Study Questions on a Nanobody Against a DUF4351 Domain-Containing Protein

Target, the DUF4351 domain-containing protein from Moorena (possibly one domain of it): MPYVTSIERLARKEGIEEGILQNSRETLLEVLQVRFEDLPRELVDKINQIESVSVLKTLHRQGITIASLKEFQGWLDQLLSVEENRKLH

Starting nanobody, numbered sequentially from its first residue: QVQLQESGGGLVQAGDSLRLSCAASGRTSSIIRVGWFRQAPGKEREFVAGIFWRSGLTHYADFVKGRFTISRDNVKNTVYLQMNSLKPEDTAVYYCAAALSFGSSTSTSGYDYWGQGTQVTVSS

A model of the two together, with the target as the first chain:
Amino acid sequence: MPYVTSIERLARKEGIEEGILQNSRETLLEVLQVRFEDLPRELVDKINQIESVSVLKTLHRQGITIASLKEFQGWLDQLLSVEENRKLH
Amino acid sequence: QVQLQESGGGLVQAGDSLRLSCAASGRTSSIIRVGWFRQAPGKEREFVAGIFWRSGLTHYADFVKGRFTISRDNVKNTVYLQMNSLKPEDTAVYYCAAALSFGSSTSTSGYDYWGQGTQVTVSS
Repeated sequence: MPYVTSIERLARKEGIEEGILQNSRETLLEVLQVRFEDLPRELVDKINQIESVSVLKTLHRQGITIASLKEFQGWLDQLLSVEENRKLH
Repeated sequence: QVQLQESGGGLVQAGDSLRLSCAASGRTSSIIRVGWFRQAPGKEREFVAGIFWRSGLTHYADFVKGRFTISRDNVKNTVYLQMNSLKPEDTAVYYCAAALSFGSSTSTSGYDYWGQGTQVTVSS
């Protein structure tokens, strides 16, 4: 039988969730870099600070179809403003 | 703490094919992207092709469209550049480079580690 404690089970779950989050960030960044070639550091940093997989999925869909990087950055800033207010409450 | 070693260059005739290899060692788990660049005499290094380490997504400079293919062997930690229909204009030293962060994909400043280069010479 496994000897995994409640603390060890929680740590495993958190490790899996962090892995999914990091993969979601990298997937978005790869699409943007292929489409737009040069990514400003500020944009990369903002994406790496997103802690919601659902927000990253939404951004990924936008990254595939949006016409320009400037338009994407504007949409990103709008979403981050909403996300920041949600976390504070 | 990434080392890159190119191989596979040589002298070929126009129309021939050649496959370049870039063997990566060291902290290869930190690599985000590998790119191939080339430098003809008297010119600056220019981007040729790139591949993302994790996903295998690729990107090519316009001048190589349809002639070159970049790929990765996950077991060997090696990136390849298959060059078909070679032209004398392809004569250059070819470099592989590794990026540990997202940023510029086609500028030399976007890459942190570089190989020593391998000469490709295409005669007419």

Every structure and every effect on binding described here is a computed estimate, not a measurement, and would need experiments to confirm it.

What does F102L + S104G + T106I, all in CDR3, do to the starting nanobody?

The modelled interaction gets weaker, so the starting nanobody remains the parent sequence. In it, the binder's Phe102 rests against target residues Glu26, Leu29, Glu30 and Val44, Ser104 hydrogen-bonds to Asp38, and Thr106 lies against Glu37. The variant has no reliable predicted pose, so its new contacts cannot be read. Glycine has no side chain to keep the Ser104 hydrogen bond, which may contribute, but the three substitutions cannot be separated.

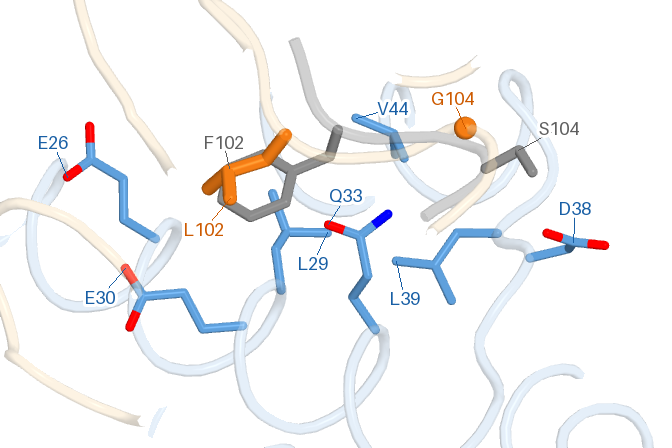
Close-up of F102L and S104G on the binder, old side chains gray and new ones orange, with target residues Glu26, Leu29, Glu30, Gln33, Asp38, Leu39 and Val44 in blue. Dashes in these pictures mark polar contacts in a single prediction; some don't hold up in repeat predictions, and the text doesn't count them.

What follows from R33S, in CDR1?

A stronger modelled interaction: R33S is kept and defines the new parent sequence. The binder's Arg33 only grazes the target's Gln33, and Ser33 makes no lasting contact at all. Nearby, the binder's Ser105 gains a hydrogen bond to Gln33, while losing its packing there and its side chain's hydrogen bond to the backbone of Glu37. This mixed exchange does not clearly explain the gain.

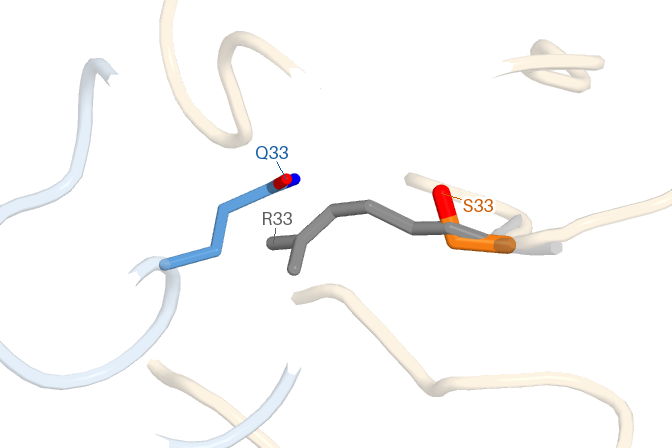
Close-up of R33S on the binder, with the target's Gln33.

How does the parent sequence respond to F52I + T58S in CDR2 together with S105A in CDR3?

It improves again. The modelled interaction gets stronger, and all three substitutions are carried forward. Ile52 covers the same target residues as Phe52 did: Glu30, Gln33 and Val34. Ser58 merely brushes Val34, which Thr58 did not steadily reach. Ala105 gives up the serine's hydrogen bond to Gln33 but lies against Gln33 and Glu37, keeps its backbone pairing with Glu37 and adds a backbone hydrogen bond to Asp38. The binder's His59 now contacts Glu37, Phe102 reaches Gln33, and Ser104 loses its hydrogen bond to Asp38. The added contacts are a plausible reason for the gain, though no single substitution can be credited.

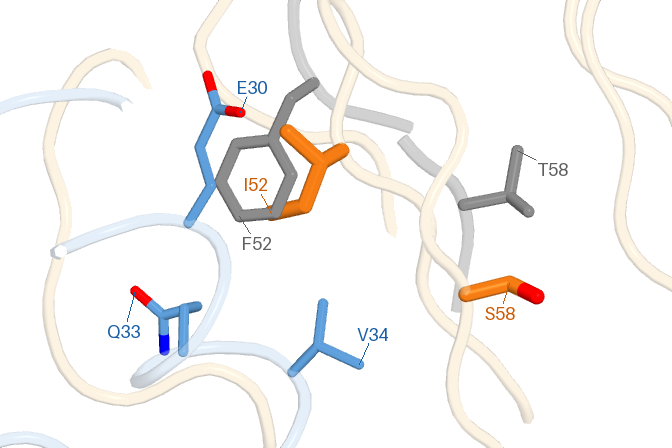
Close-up of F52I and T58S on the binder, with target residues Glu30, Gln33 and Val34.

What does V34M do, at a CDR1 position of the binder?

The modelled interaction gets much weaker, and the step is dropped. Neither Val34 nor Met34 of the binder steadily touches the target, so the effect appears to be indirect. What disappears is the work of the binder's His59: its packing against the target's own Val34 and both its packing and hydrogen bond with Glu37. The longer methionine may disturb the binder's loops from within.

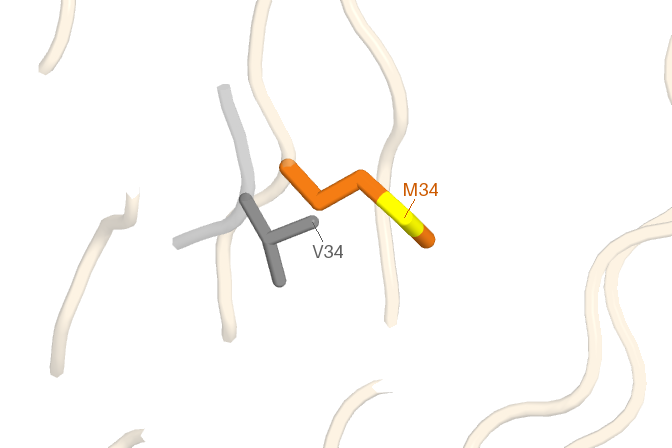
Close-up of V34M on the binder, with no target residue close enough to be drawn.

What happens with R54S, in CDR2?

Much is lost: the modelled interaction weakens sharply, and Arg54 stays in the parent sequence. This arginine hydrogen-bonds to the target's Asn23 and Thr27 and forms a salt bridge with Glu30. With serine, the model settles on no dependable pose. The likely reason is charge, since serine cannot form a salt bridge with an acidic residue.

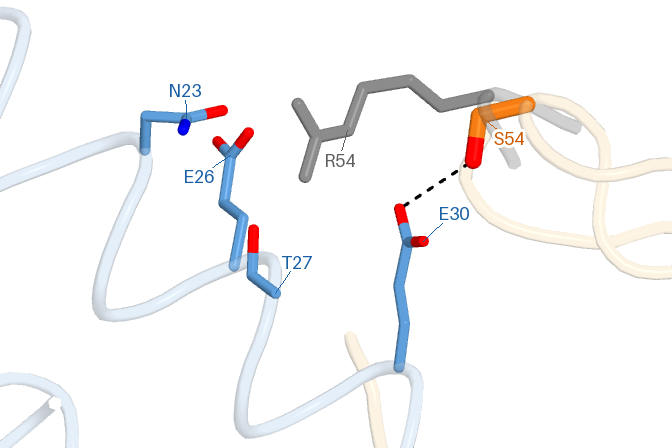
Close-up of R54S on the binder, with target residues Asn23, Glu26, Thr27 and Glu30.

Can CDR3 take S104M?

Not according to the model, in which the interaction gets much weaker; the parent sequence is unchanged. Ser104 lightly touches the target's Gln33, Glu37 and Asp38, and the methionine variant gives no trustworthy pose to compare. A plausible reason is that methionine is larger and nonpolar, a poor match for these polar and acidic neighbors.

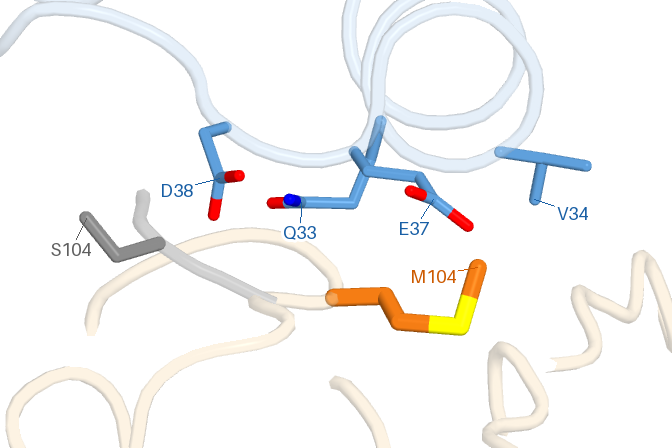
Close-up of S104M on the binder, the variant laid onto the earlier design's pose, with target residues Gln33, Val34, Glu37 and Asp38.

What is the effect of G103I + S104K, side by side in CDR3?

The modelled interaction becomes much weaker, and neither substitution is kept. Gly103 works through its backbone, hydrogen-bonding to the target's Gln33 and pairing with the backbone of Leu39; Ser104 has only light contacts. The variant's pose is too uncertain to show what replaces them. Isoleucine puts bulk where glycine has none, which may cost those backbone contacts, but the share due to lysine is unknown.

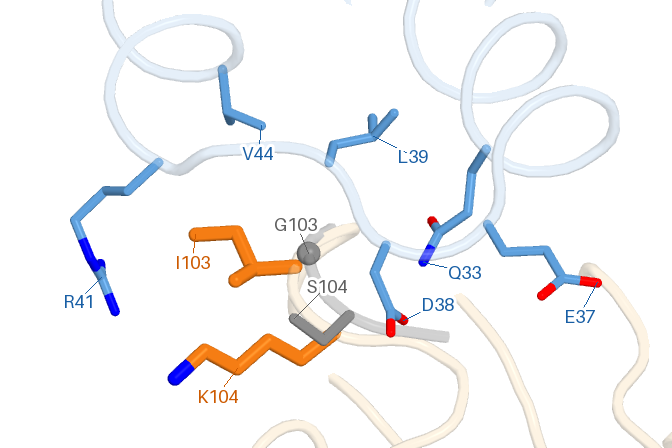
Close-up of G103I and S104K on the binder, with target residues Gln33, Glu37, Asp38, Leu39, Arg41 and Val44.

What does R54Y + S55R in CDR2, combined with F102Y in CDR3, do?

It makes the modelled interaction much weaker, so the parent sequence stands. Arg54 has its hydrogen bonds to Asn23 and Thr27 and its salt bridge with Glu30; Ser55 just meets Glu30; Phe102 packs against Leu29, Glu30, Gln33 and Val44. None of the three replacements has a pose worth reading. Tyrosine at 54 lacks arginine's charge, a likely part of the loss, but the step does not isolate it.

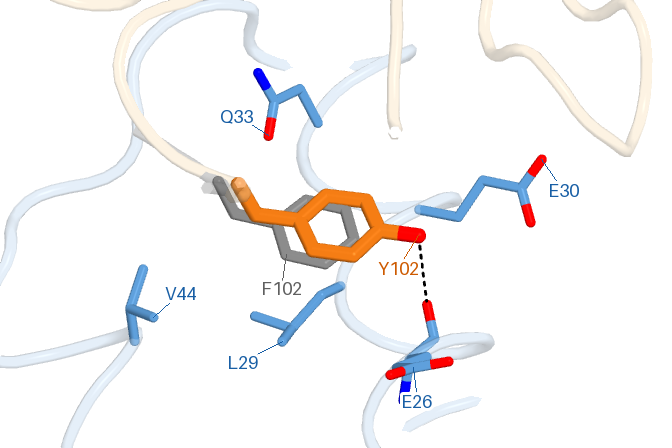
Close-up of F102Y on the binder, with target residues Glu26, Leu29, Glu30, Gln33 and Val44.

And R54N + F102Y, across CDR2 and CDR3?

Again the modelled interaction gets much weaker, and both original residues remain. The contacts at stake are the same: Arg54 with Asn23, Thr27 and Glu30, and Phe102 with Leu29, Glu30, Gln33 and Val44. The variant's predicted pose is not reliable. Asparagine is polar but uncharged, so it cannot replace the salt bridge; whether F102Y also does harm is left open.

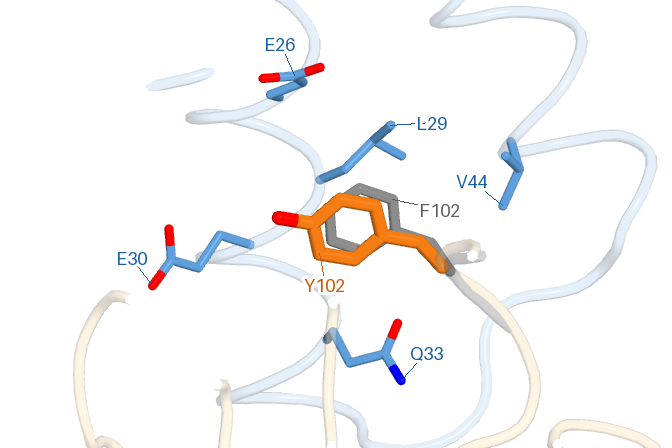
Close-up of F102Y on the binder in this second pairing, with target residues Glu26, Leu29, Glu30, Gln33 and Val44.

What does S29D + S33R, both in CDR1, do to the parent sequence?

The modelled interaction gets stronger, and both substitutions enter the parent sequence. Position 29 has no steady contact before or after. At 33, serine touches nothing lasting, whereas the returning arginine hydrogen-bonds to the target's Gln33 and packs against it. Thr106 also gains contact with Asp38, while Ala105 no longer packs on Gln33. The new Arg33 contacts plausibly help, though S29D was not tested apart from them.

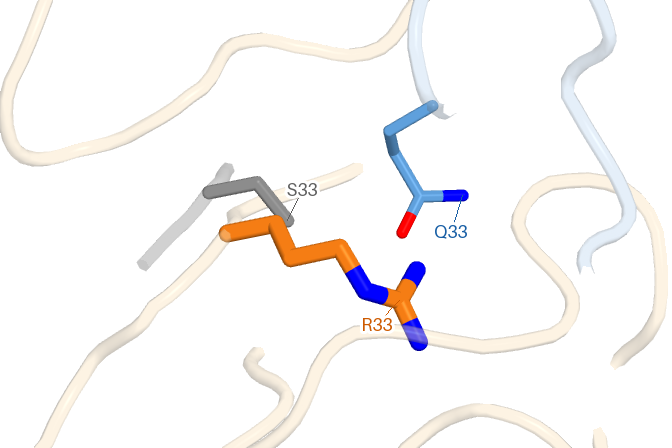
Close-up of S33R on the binder, with the target's Gln33.

How does S58N, in CDR2, fare?

The modelled interaction holds about level, and Ser58 is retained. Serine and asparagine both make only slight contact with the target's Val34. Both are also small and polar, which fits the lack of change.

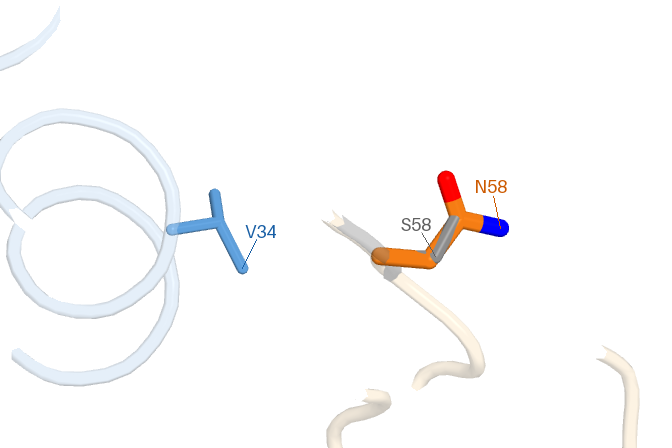
Close-up of S58N on the binder, with the target's Val34.

What if G103N is made alone in CDR3?

The modelled interaction gets much weaker, and Gly103 stays. Its backbone hydrogen bonds to the target's Gln33 and Leu39 are what the substitution puts at risk, and the asparagine variant has no pose firm enough to show whether they survive. Here the effect belongs to position 103 alone. The probable reason is the added side chain, polar though it is.

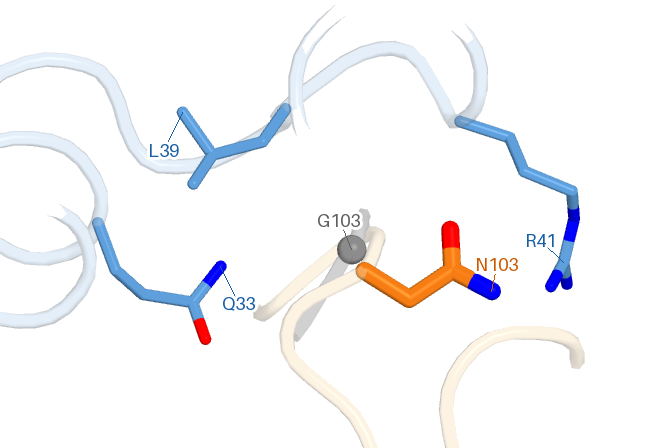
Close-up of G103N on the binder, with target residues Gln33, Leu39 and Arg41.

What comes of I52Y + L57N in CDR2 with T106K in CDR3?

A much weaker modelled interaction, so none of the three is adopted. Tyr52 still meets Glu30 and Val34 but loses Gln33. Asn57 trades leucine's packing on Glu30 and Val34 for a hydrogen bond to Glu30. Lys106 gains a salt bridge with Glu37 but gives up threonine's contacts with Asp38. Elsewhere, Arg33 stops packing on Gln33 and His59 loses Glu37, while Ser104 gains a hydrogen bond to Asp38 and Ala105 packs on Gln33. The new polar contacts apparently do not repay the losses, and the blame cannot be divided.

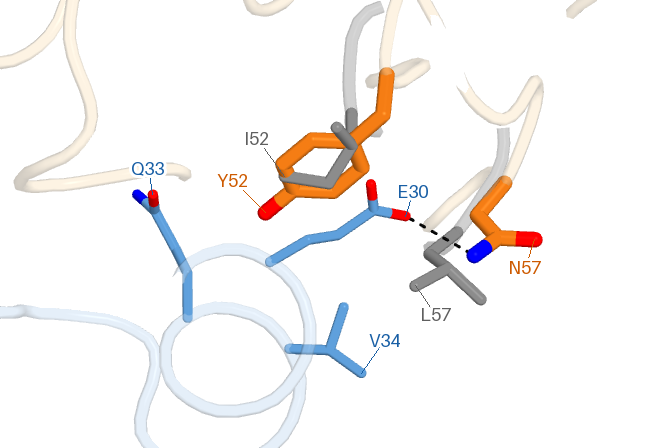
Close-up of I52Y and L57N on the binder, with target residues Glu30, Gln33 and Val34.

What does R54S do in the current parent sequence?

The modelled interaction gets weaker, and Arg54 is kept. In this parent sequence the arginine forms salt bridges with both Glu26 and Glu30, besides its hydrogen bonds to Asn23 and Thr27. This time the pose is readable: Ser54 retains only a hydrogen bond to Glu30, and the binder's Leu57 loses its packing there. The missing positive charge is the likely reason.

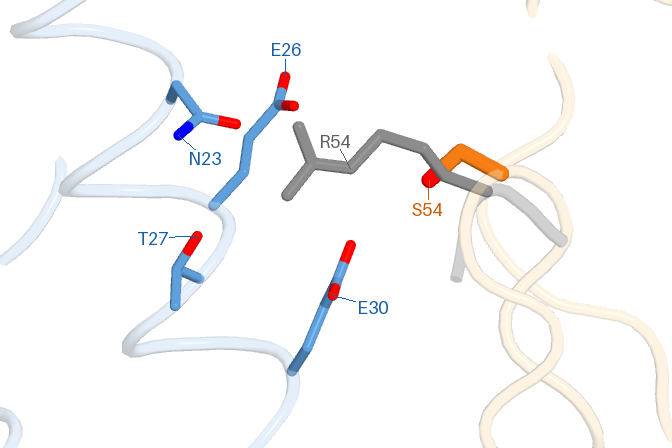
Close-up of R54S on the binder in the current parent sequence, with target residues Asn23, Glu26, Thr27 and Glu30.

What about S58R, in CDR2?

The modelled interaction gets much weaker, and Ser58 stays. The contacts do not explain it: arginine, like serine, only skims the target's Val34. Its greater size and charge may be unwelcome here, but that is a guess.

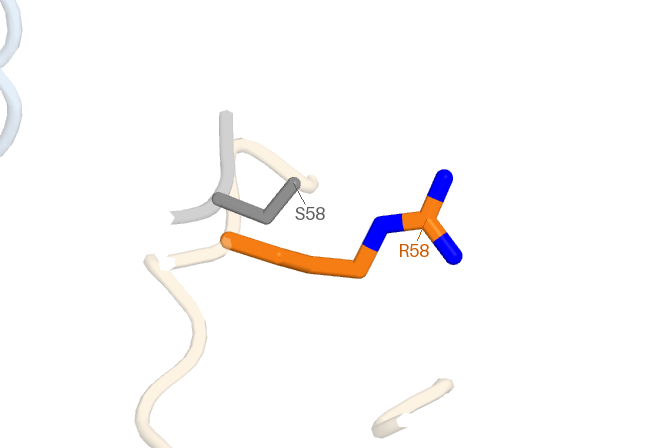
Close-up of S58R on the binder, with no target residue close enough to be drawn.

How does R54K in CDR2, joined by S104G + S107E in CDR3, turn out?

The modelled interaction gets much weaker, and the parent sequence is unchanged. Arg54 has its two salt bridges and two hydrogen bonds to lose; Ser104 lightly touches Glu37, Asp38 and Leu39, and Ser107 touches Asp38. No reliable pose shows what the variant does instead. Lysine keeps the positive charge, so charge loss at 54 is not the answer; glutamate at 107 may repel the acidic Asp38. The three effects remain entangled.

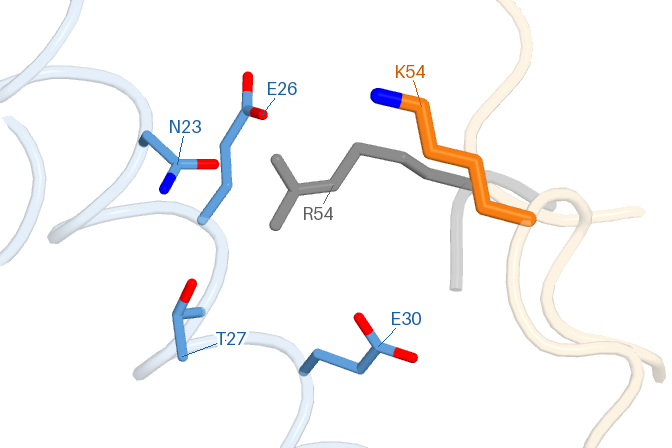
Close-up of R54K on the binder, with target residues Asn23, Glu26, Thr27 and Glu30.

What does G103L, in CDR3, do?

The modelled interaction gets much weaker, and glycine remains. The same backbone hydrogen bonds to the target's Gln33 and Leu39 are at stake, and the leucine variant yields no dependable pose. Added bulk is again the likely problem.

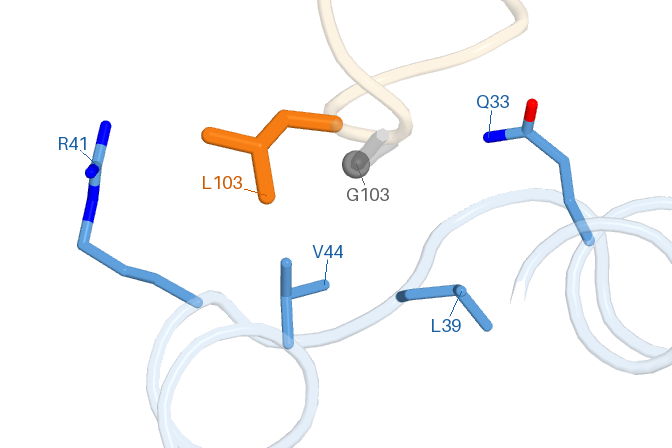
Close-up of G103L on the binder, with target residues Gln33, Leu39, Arg41 and Val44.

The best design overall is the parent sequence set by S29D + S33R. It differs from the starting nanobody by S29D, F52I, T58S and S105A, with Arg33 back as at the start, and its modelled interaction is much stronger: QVQLQESGGGLVQAGDSLRLSCAASGRTDSIIRVGWFRQAPGKEREFVAGIIWRSGLSHYADFVKGRFTISRDNVKNTVYLQMNSLKPEDTAVYYCAAALSFGSATSTSGYDYWGQGTQVTVSS

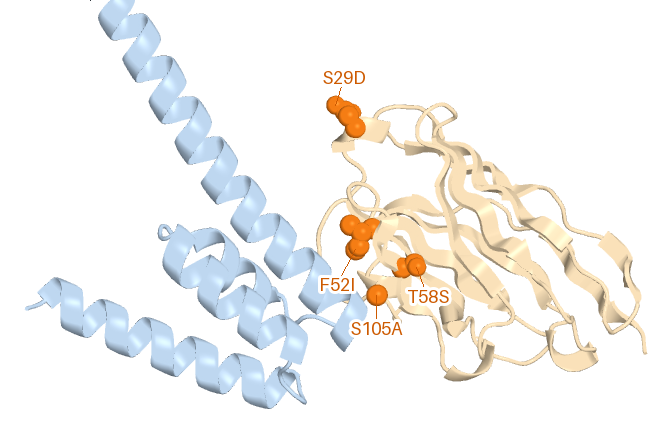
The whole final complex, target pale blue and binder pale orange, with the side chains that differ from the start as orange spheres.

What, then, does this target want from a binder? The predictions favor a positive charge at binder position 54, facing Glu26 and Glu30. Serine alone weakens the modelled interaction in both parent sequences; tyrosine, asparagine and lysine were tried only in company, so arginine's advantage over lysine is unproven. They also favor glycine at 103, where asparagine and leucine each fail alone in the model and isoleucine fails in combination.

Around these, nonpolar side chains suit positions 52, 57 and 102, beside Glu30, Gln33, Val34, Leu29 and Val44. Isoleucine and phenylalanine both serve at 52, but the alternatives at 57 and 102 were never isolated. Small residues look safest at 58 and 104: asparagine matches serine at 58 while arginine does not, and methionine alone is poor at 104. Alanine at 105 and threonine at 106 keep contact with Glu37 and Asp38, and His59 is worth preserving for its contacts with Val34 and Glu37.

Position 33 depends on context, since arginine and serine each appear in an improving step. Position 34 of the binder shows that a residue without target contact can still matter. The predictions advise against bulk at 103, loss of charge at 54 and, more tentatively, new negative charge near the target's acidic residues.